# A nanobody on the helical face of an Hpt domain

A serine on one of the target's helices offered a hydrogen bond right beside a patch of nonpolar side chains, and a phenylalanine from the binder engaged both at once. The target was an Hpt domain-containing protein from Treponema phagedenis, and the binder was a nanobody.

Target sequence: MSMDKSTVLNASLALERLGGDTEIYDSLRKTFLEVYANDIEKSLKPVFSLPVSELFSDAEAAHVTHQLKGAALSIGAEKLGNLASEINNLLREQHTSTEQLIEQLTAMLNDLRKYYAQTRAALQA

Starting nanobody: QVQLQESGGGLVQAGGSLRLSCAASGSISNIVYRGWYRQAPGKEREFVAAILKDGTLRYADSVKGRFTISRDNAKNTVYLQMNSLKPEDTAVYYCAVVLLLGGFRVYWGQGTQVTVSS

Backbone model:
Amino acid sequence: MSMDKSTVLNASLALERLGGDTEIYDSLRKTFLEVYANDIEKSLKPVFSLPVSELFSDAEAAHVTHQLKGAALSIGAEKLGNLASEINNLLREQHTSTEQLIEQLTAMLNDLRKYYAQTRAALQA
Amino acid sequence: QVQLQESGGGLVQAGGSLRLSCAASGSISNIVYRGWYRQAPGKEREFVAAILKDGTLRYADSVKGRFTISRDNAKNTVYLQMNSLKPEDTAVYYCAVVLLLGGFRVYWGQGTQVTVSS
């Protein structure tokens, strides 16, 4: 099984995980686009409505990144899902912020915006 | 977890009608997909109909115009109205539900037999 974290959208991997059911997969892709709308700041409000330093103690930020990880991986959005996983792990492991952690998370959130837009574009193609 | 109970199957003459129900219970928040599939003896399971969270309806070509999917969100129940039944509709009918939790999770019912005699 390929574990390539750089893949934007791996439809065949996602289909394999669903037992090959193309109708369910097509419906999940549509649902993903509805849940994770174009404006990431609205769909992931708990992550983008607070200063980065406050995210390390925020349970909702951890919750929505966990949900994004699972939803993205379910449809084969490997880059987005793996980055959401890394962000979620960081938030769960750290309860106070340091200058280094704030810089790290800021860079990861910038990448999250990019991967999110890439994923939406791939699902719409 | 999630339990799905299909009902409404049975024996019916060709041209007749049946209404299937699938009630979901347990940890059922955030259902994003409800669907019906069927499996005839010796054949692979095939898609019949689905209703998505936003109300979008999907049907297999073989049932369009004869079958109607609907839902009652207050009862967490999805229905399949089957009209103008044909012997080739004979199968075990399964409901499927997808929840968005920590990912998309697919749940299947136990199935209900529909038999259409000529």
């Amino acid at each position: 099984m390929s574990m390539d974290k750089s893949t934007v959208l791996n439809a065949s991997l996602a289909l394999e995980r669903l037992g090959g059911d193309t109708e369910i997969y097509d419906s999940l892709r549509k649902t993903f686009l509805e849940v994770y709308a174009n404006d990431i700041e609205k769909s992931l409000k708990p992550v983008f409505s607070l200063p980065v330093s406050e995210l390390f103690s925020d349970a909702e930020a951890a919750h929505v990144t966990h949900q994004l990880k699972g939803a993205a991986l379910s449809i084969g959005a490997e880059k987005l899902g793996n980055l959401a996983s890394e962000i979620n792990n960081l938030l769960r492991e750290q309860h106070t912020s340091t200058e280094q952690l704030i810089e790290q998370l800021t860079a990861m959130l910038n990448d999250l915006r990019k991967y999110y837009a890439q994923t939406r574009a791939a699902l719409q193609a | 977890q999630v339990q799905l109970q299909e009902s409404g199957g049975g024996l019916v003459q060709a041209g007749g009608s049946l209404r299937l129900s699938c009630a979901a219970s347990g940890s059922i928040s955030n259902i994003v997909y409800r669907g019906w599939y069927r499996q005839a003896p010796g054949k692979e399971r095939e898609f019949v109909a689905a209703i998505l969270k936003d109300g979008t309806l999907r049907y297999a070509d073989s049932v369009k115009g004869r079958f109607t999917i609907s839902r009652d969100n207050a009862k967490n129940t999805v229905y399949l109205q089957m009209n103008s039944l044909k012997p080739e509709d004979t199968a075990v009918y399964y409901c499927a539900v997808v929840l968005l939790l920590g990912g998309f999770r697919v749940y299947w019912g136990q199935g209900t037999q529909v038999t259409v005699s000529s």

Residues are numbered sequentially along each chain, not by an antibody convention. The structures and binding effects described here, however plausible, were computed and never measured.

At the start, Phe104 in the binder's CDR3 loop lay against the target's Leu28, Thr31, Ala71, Ser74 and Ile75, with its backbone hydrogen-bonded to Ser74. CDR1 covered the target's Ser27 and Thr31, CDR2 approached its Lys30 and Glu34, and the framework met its Asp21, Glu23 and Ile24. Each round made one swap in the running best, initially this starting design.

## CDR3 against the target's helices

The opening round changed Val98 to Ile in the binder's CDR3, and predicted binding went up. Both residues rested on the target's Leu28. Isoleucine keeps the branched shape of valine and adds one carbon, so it probably filled this nonpolar contact more fully. Elsewhere, the binder's Tyr37 gained a hydrogen bond to the target's Ser27, while its Phe47 stopped leaning on Glu23. Ile98 was carried forward.

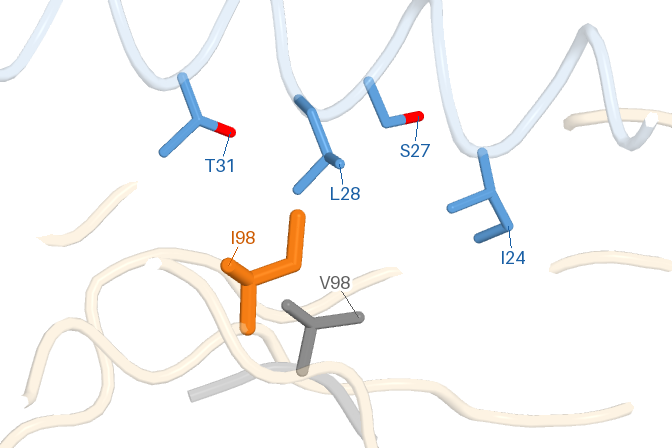
Val98 to Ile near the target's Ile24, Ser27, Leu28 and Thr31, with the old side chain gray, the new one orange and target residues blue. Only one of the repeated predictions is pictured each time, with dashes for its possible hydrogen bonds; the description keeps to bonds found in a majority of the models.

Changing Gly103 to Leu, further along the loop, sharply reduced predicted binding. The glycine had only grazed the target's Gly70, Ala71 and Ser74, and the variant could not be placed reliably on the target. Light contact need not mean spare room: the loop may have passed too close to the helix to admit a side chain, or needed a backbone shape that suits glycine.

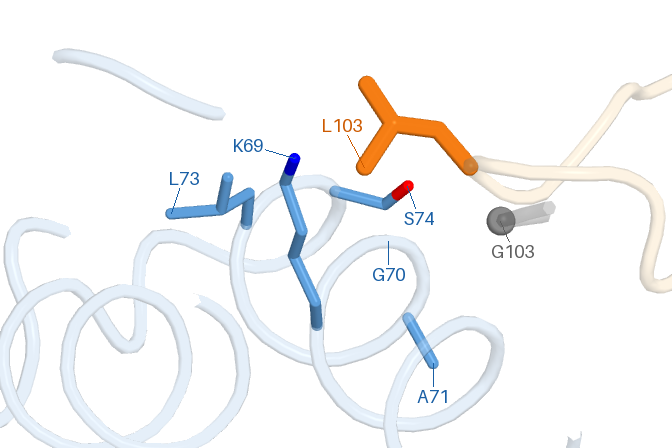
Gly103 to Leu, with the variant laid onto the earlier design's pose beside the target's Gly70, Ala71 and Ser74.

For the Gly102 to Arg variant, binding was also predicted to deteriorate severely. This glycine had skimmed the target's His66 and Gly70, and with arginine no convincing complex emerged. A long, charged residue plausibly crowded the turn or altered its shape. The running best kept both glycines.

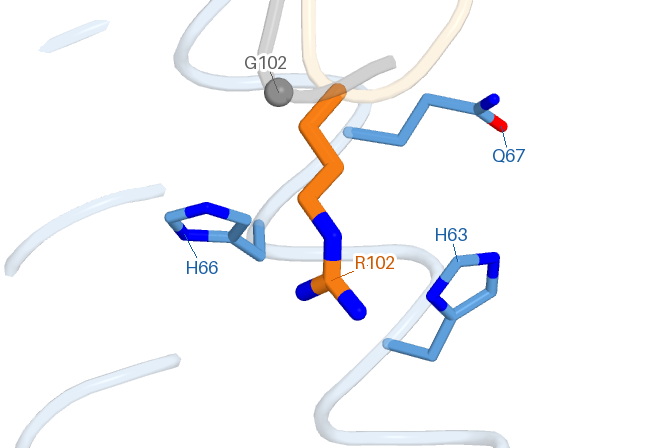
Gly102 to Arg near the target's His63, His66 and Gln67.

## CDR2, the nonpolar patch and CDR1

The Leu52 to Arg variant, altered in CDR2, was predicted to bind far worse than the running best. Leucine had lain against the target's Glu34, and arginine did the same without forming a salt bridge. That contact alone did not explain the loss. Possibly the new charge sat badly near the target's Lys30, on a surface better covered by a nonpolar group.

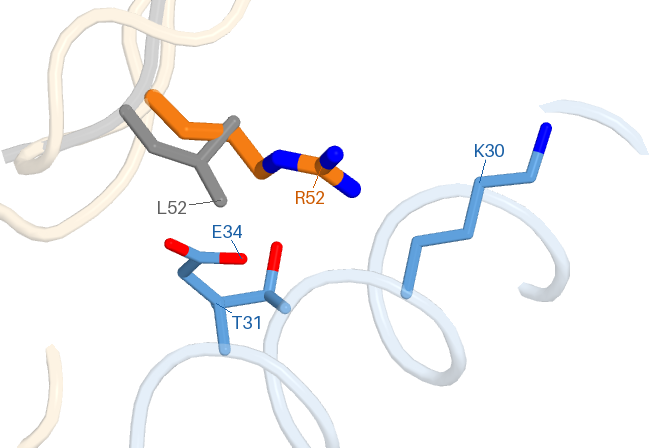
Leu52 to Arg beside the target's Lys30, Thr31 and Glu34.

Swapping Phe104 to Tyr in CDR3 made the binder, by prediction, much less potent at binding the target. In the running best, the phenyl ring nestled among the target's Leu28, Thr31, Phe32, Ala71, Ser74 and Ile75, whereas the tyrosine variant had no dependable binding position. The only addition was a hydroxyl, which presumably found neither space nor a hydrogen-bonding partner in this largely nonpolar hollow.

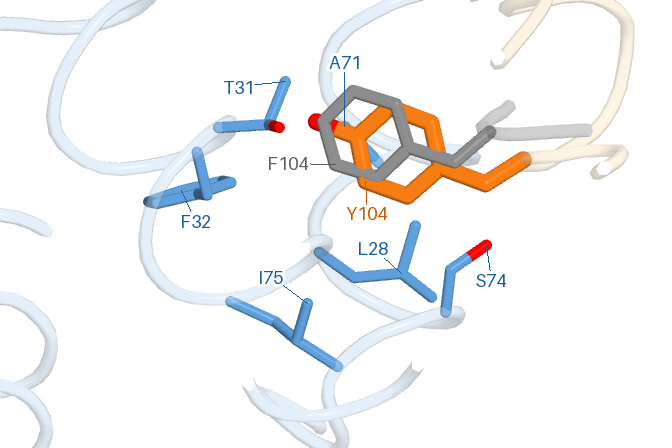
Phe104 to Tyr among the target's Leu28, Thr31, Phe32, Ala71, Ser74 and Ile75.

With Tyr33 to Ile in the binder's CDR1, predicted binding fell steeply. Tyrosine had both touched the target's Ser27 and hydrogen-bonded to it, and without it the complex became uncertain. Isoleucine is shorter and has no polar tip, so it probably could neither reach nor satisfy this part of the surface.

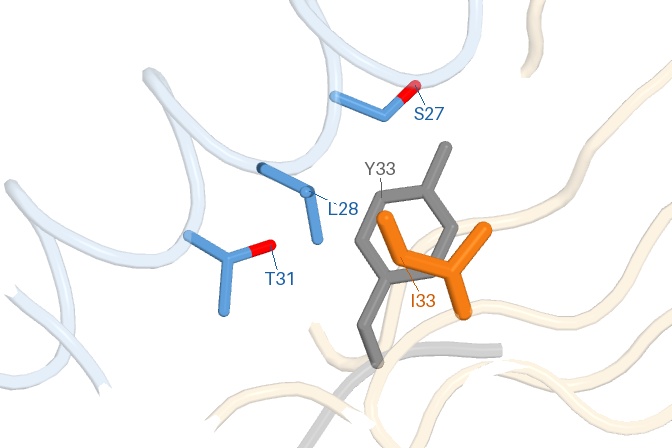
Tyr33 to Ile near the target's Ser27, Leu28 and Thr31.

Changing the same residue another way, Tyr33 to Arg, boosted predicted binding. Arginine gave up the contacts with the target's Ser27, lay along Thr31 and formed a salt bridge with Glu34. Like tyrosine, and unlike isoleucine, it offered length with a polar end, which seemed to be what the position required.

The effects spread through the interface. The binder's Arg58 also paired with Glu34 and left the like-charged Lys30 of the target, while the binder's Asp54 no longer sat close to Glu34. In CDR3, Leu100 gained contact with the target's Ala71, and the backbone of Gly102 bonded to Gln67. The gain may therefore have reflected a better arrangement of charges and loops overall. Arg33 joined Ile98 in the running best.

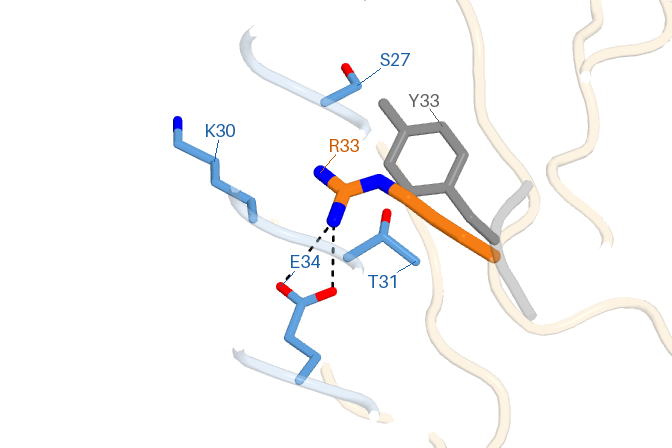
Tyr33 to Arg beside the target's Ser27, Lys30, Thr31 and Glu34.

## CDR3 from Leu100 to Phe104

For the Leu101 to Ile variant, predicted binding persisted essentially unchanged. Either side chain merely brushed the target's Gln67, so moving the branch point probably had little packing to improve or disturb. The running best retained Leu101.

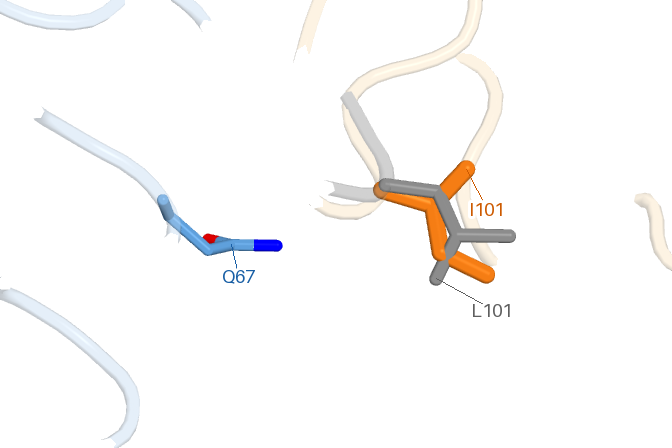
Leu101 to Ile near the target's Gln67.

The Leu100 to Ile variant, with the same swap one position earlier, was predicted to bind far worse. Leu100 had rested on the target's Ala71 and made a backbone hydrogen bond to Gln67. Isoleucine touched Gln67 but lost both of those interactions, and the bond from the binder's Gly102 to Gln67 disappeared too. Because isoleucine branches right next to the backbone, it may have pushed the loop out of the shape that supported these bonds.

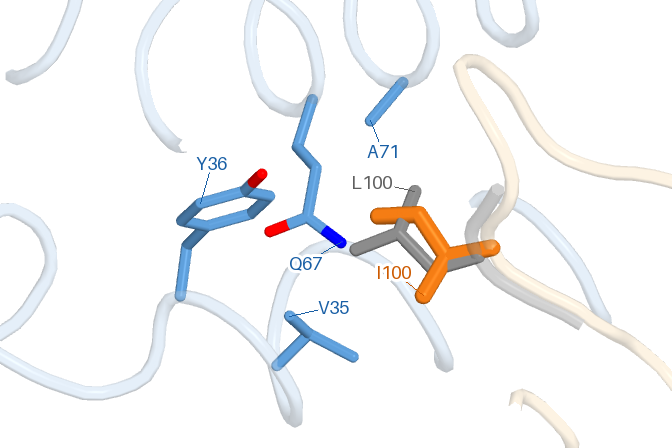
Leu100 to Ile among the target's Val35, Tyr36, Gln67 and Ala71.

Swapping Phe104 to Asn was expected to leave the binder far less potent than the running best. The ring's broad contact with the target, from Leu28 and Phe32 across to Ile75, gave way to a complex that could not be modelled with confidence. A small amide would cover little of that patch and would be costly to strip of water.

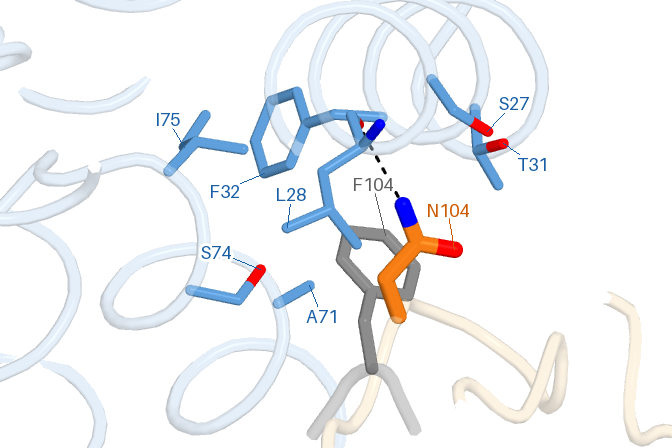
Phe104 to Asn with the target's Leu28, Thr31, Phe32, Ala71, Ser74 and Ile75.

With Phe104 to Leu, predicted binding was down, though less drastically. Leucine preserved the backbone hydrogen bond to the target's Ser74 and still met Leu28, Phe32 and Ala71, but it no longer packed against Thr31, Ser74 or Ile75. Taken with tyrosine and asparagine, this suggested that a nonpolar side chain was enough to hold the binder in place, while filling the hollow took a full phenyl ring. Phe104 stayed.

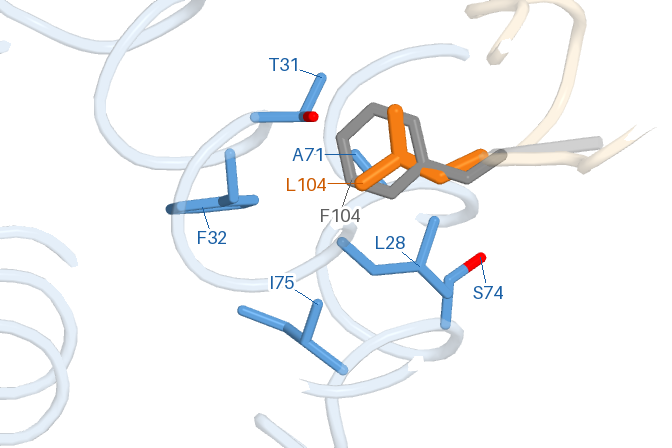
Phe104 to Leu among the target's Leu28, Thr31, Phe32, Ala71, Ser74 and Ile75.

## The Glu34 edge and the CDR3 contacts

Changing Asp54 to Ser in CDR2 raised predicted binding. Neither residue made a persistent contact with the target, and the only new interaction was the binder's Arg33 settling against Ser27, so the contacts gave little explanation. Aspartate had been near the target's Glu34 in the starting design, however, and removing its charge may have eased a lingering repulsion. Ser54 was carried forward with Arg33 and Ile98.

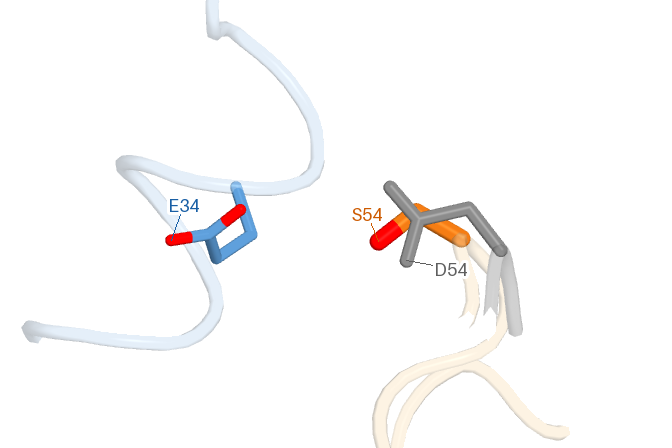
Asp54 to Ser near the target's Glu34.

For the Leu52 to Ile variant, binding was predicted to hold about level. Isoleucine lay against the target's Glu34 just as leucine had. This CDR2 position apparently tolerated either shape of an equally sized nonpolar side chain, and the swap was not kept.

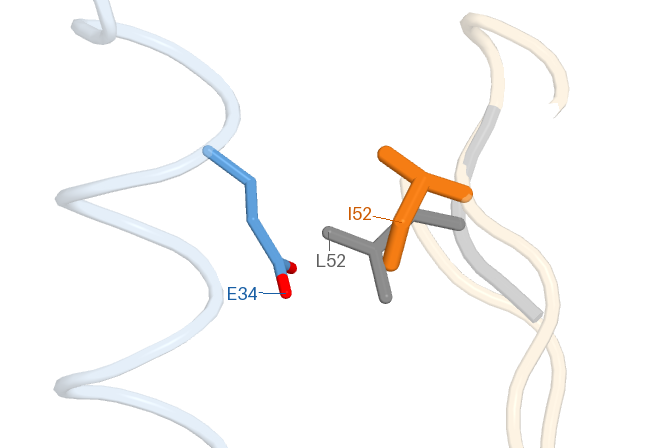
Leu52 to Ile beside the target's Glu34.

The Leu100 to Asn variant was modelled as a much poorer binder than the running best. Leucine at this stage pressed against the target's Gln67 and Ala71 and retained its backbone bond to Gln67. Asparagine lost that bond and came only loosely near Tyr36, Gln67 and Ala71. Although similar in outline to leucine, it is polar, and it probably lacked the nonpolar contact that seated the loop.

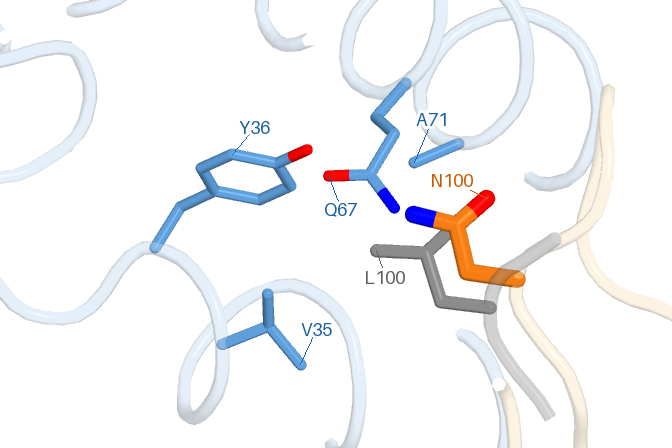
Leu100 to Asn among the target's Val35, Tyr36, Gln67 and Ala71.

Phe104 to Tyr, tried again now that the binder carried Arg33 and Ser54, once more made it far less potent by prediction. The phenylalanine still occupied the same hollow beside the target's Phe32 and Ala71, and the tyrosine variant again found no reliable placement. The changes in the other loops had apparently done nothing to accommodate a hydroxyl there.

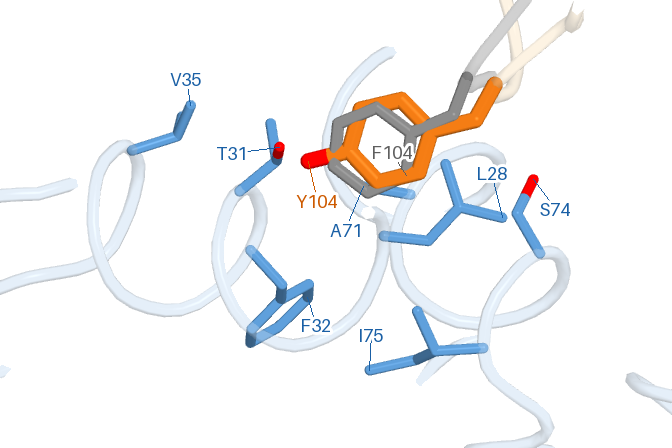
Phe104 to Tyr with the target's Leu28, Thr31, Phe32, Val35, Ala71, Ser74 and Ile75.

With Leu100 to Tyr, predicted binding dropped heavily. The larger side chain kept contact with the target's Gln67 and Ala71, reached Val35 and Tyr36, and even hydrogen-bonded to Tyr36. Yet the backbone bond from position 100 to Gln67 was lost, and the binder's Arg33 came away from Thr31. Isoleucine and asparagine had forfeited the same backbone bond, which suggested that correct seating of the loop mattered more than extra side-chain contacts.

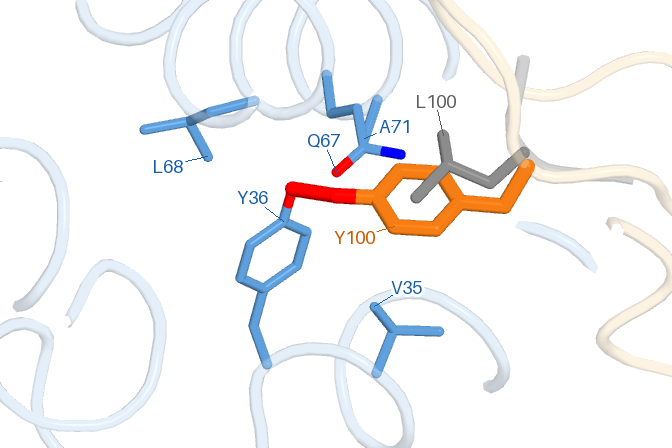
Leu100 to Tyr among the target's Val35, Tyr36, Gln67, Leu68 and Ala71.

Changing Leu52 to Phe in CDR2 increased predicted binding. Where leucine had met only the target's Glu34, the ring spread across Lys30, Thr31 and Glu34. Lysine and glutamate have hydrocarbon stems beneath their charged ends, and a flat, uncharged ring could plausibly cover these better than leucine, isoleucine or arginine had.

Nearby, the binder's Ser54 gained a hydrogen bond to Glu34, and its Arg33 bonded to both the side chain and backbone of the target's Ser27. In exchange, Arg33 left Thr31 and Arg58 lost its salt bridge to Glu34. Phe52 was kept.

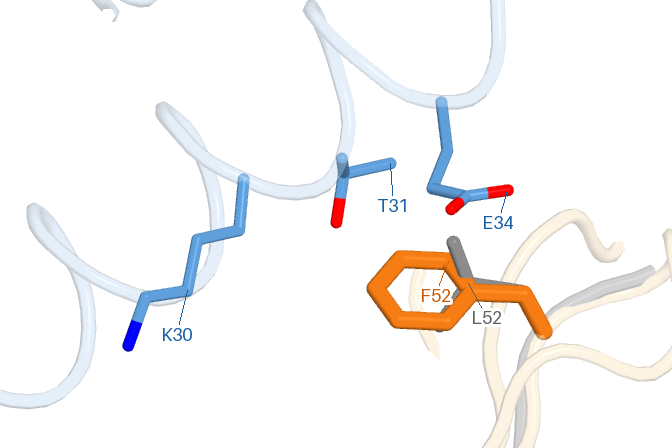
Leu52 to Phe beside the target's Lys30, Thr31 and Glu34.

## The assembled interface

The best design overall combined Tyr33 to Arg, Leu52 to Phe, Asp54 to Ser and Val98 to Ile. It was predicted to bind far better than the starting nanobody, and its interface was modelled with confidence.

Final nanobody: QVQLQESGGGLVQAGGSLRLSCAASGSISNIVRRGWYRQAPGKEREFVAAIFKSGTLRYADSVKGRFTISRDNAKNTVYLQMNSLKPEDTAVYYCAVILLLGGFRVYWGQGTQVTVSS

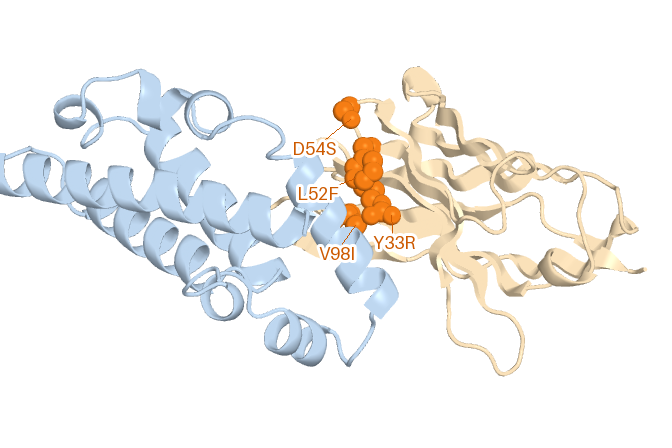
The whole final complex, with the target pale blue, the binder pale orange and the side chains that differ from the start shown as orange spheres.

## What the target wanted from a binder

The predictions favored a closely fitted CDR3. Its Phe104 filled the hollow around the target's Leu28, Phe32, Ala71 and Ile75, with Ile98 adding nonpolar cover over Leu28. Leu100 sat on the target's Ala71, and the backbones of Leu100 and Gly102 bonded to Gln67. The glycines at binder positions 102 and 103 were best left alone, whereas position 101 accepted either leucine or isoleucine.

Along the target's helix from Ser27 to Glu34, the predictions favored a long, polar-tipped residue at binder position 33, an uncharged ring at 52 and a small, neutral hydrogen-bonding residue at 54. Arg33 ended up bonded to the target's Ser27, so its value was probably not confined to a salt bridge. Framework contacts with the target's Asp21, Glu23 and Ile24 completed the interface but were not tested by any swap.

The predictions disfavored a polar or smaller side chain at binder position 104, bulk in place of either glycine, and replacements at 100 that cost the backbone bond to the target's Gln67. They also argued against a short nonpolar residue at 33, a positive charge at 52 and a negative charge at 54.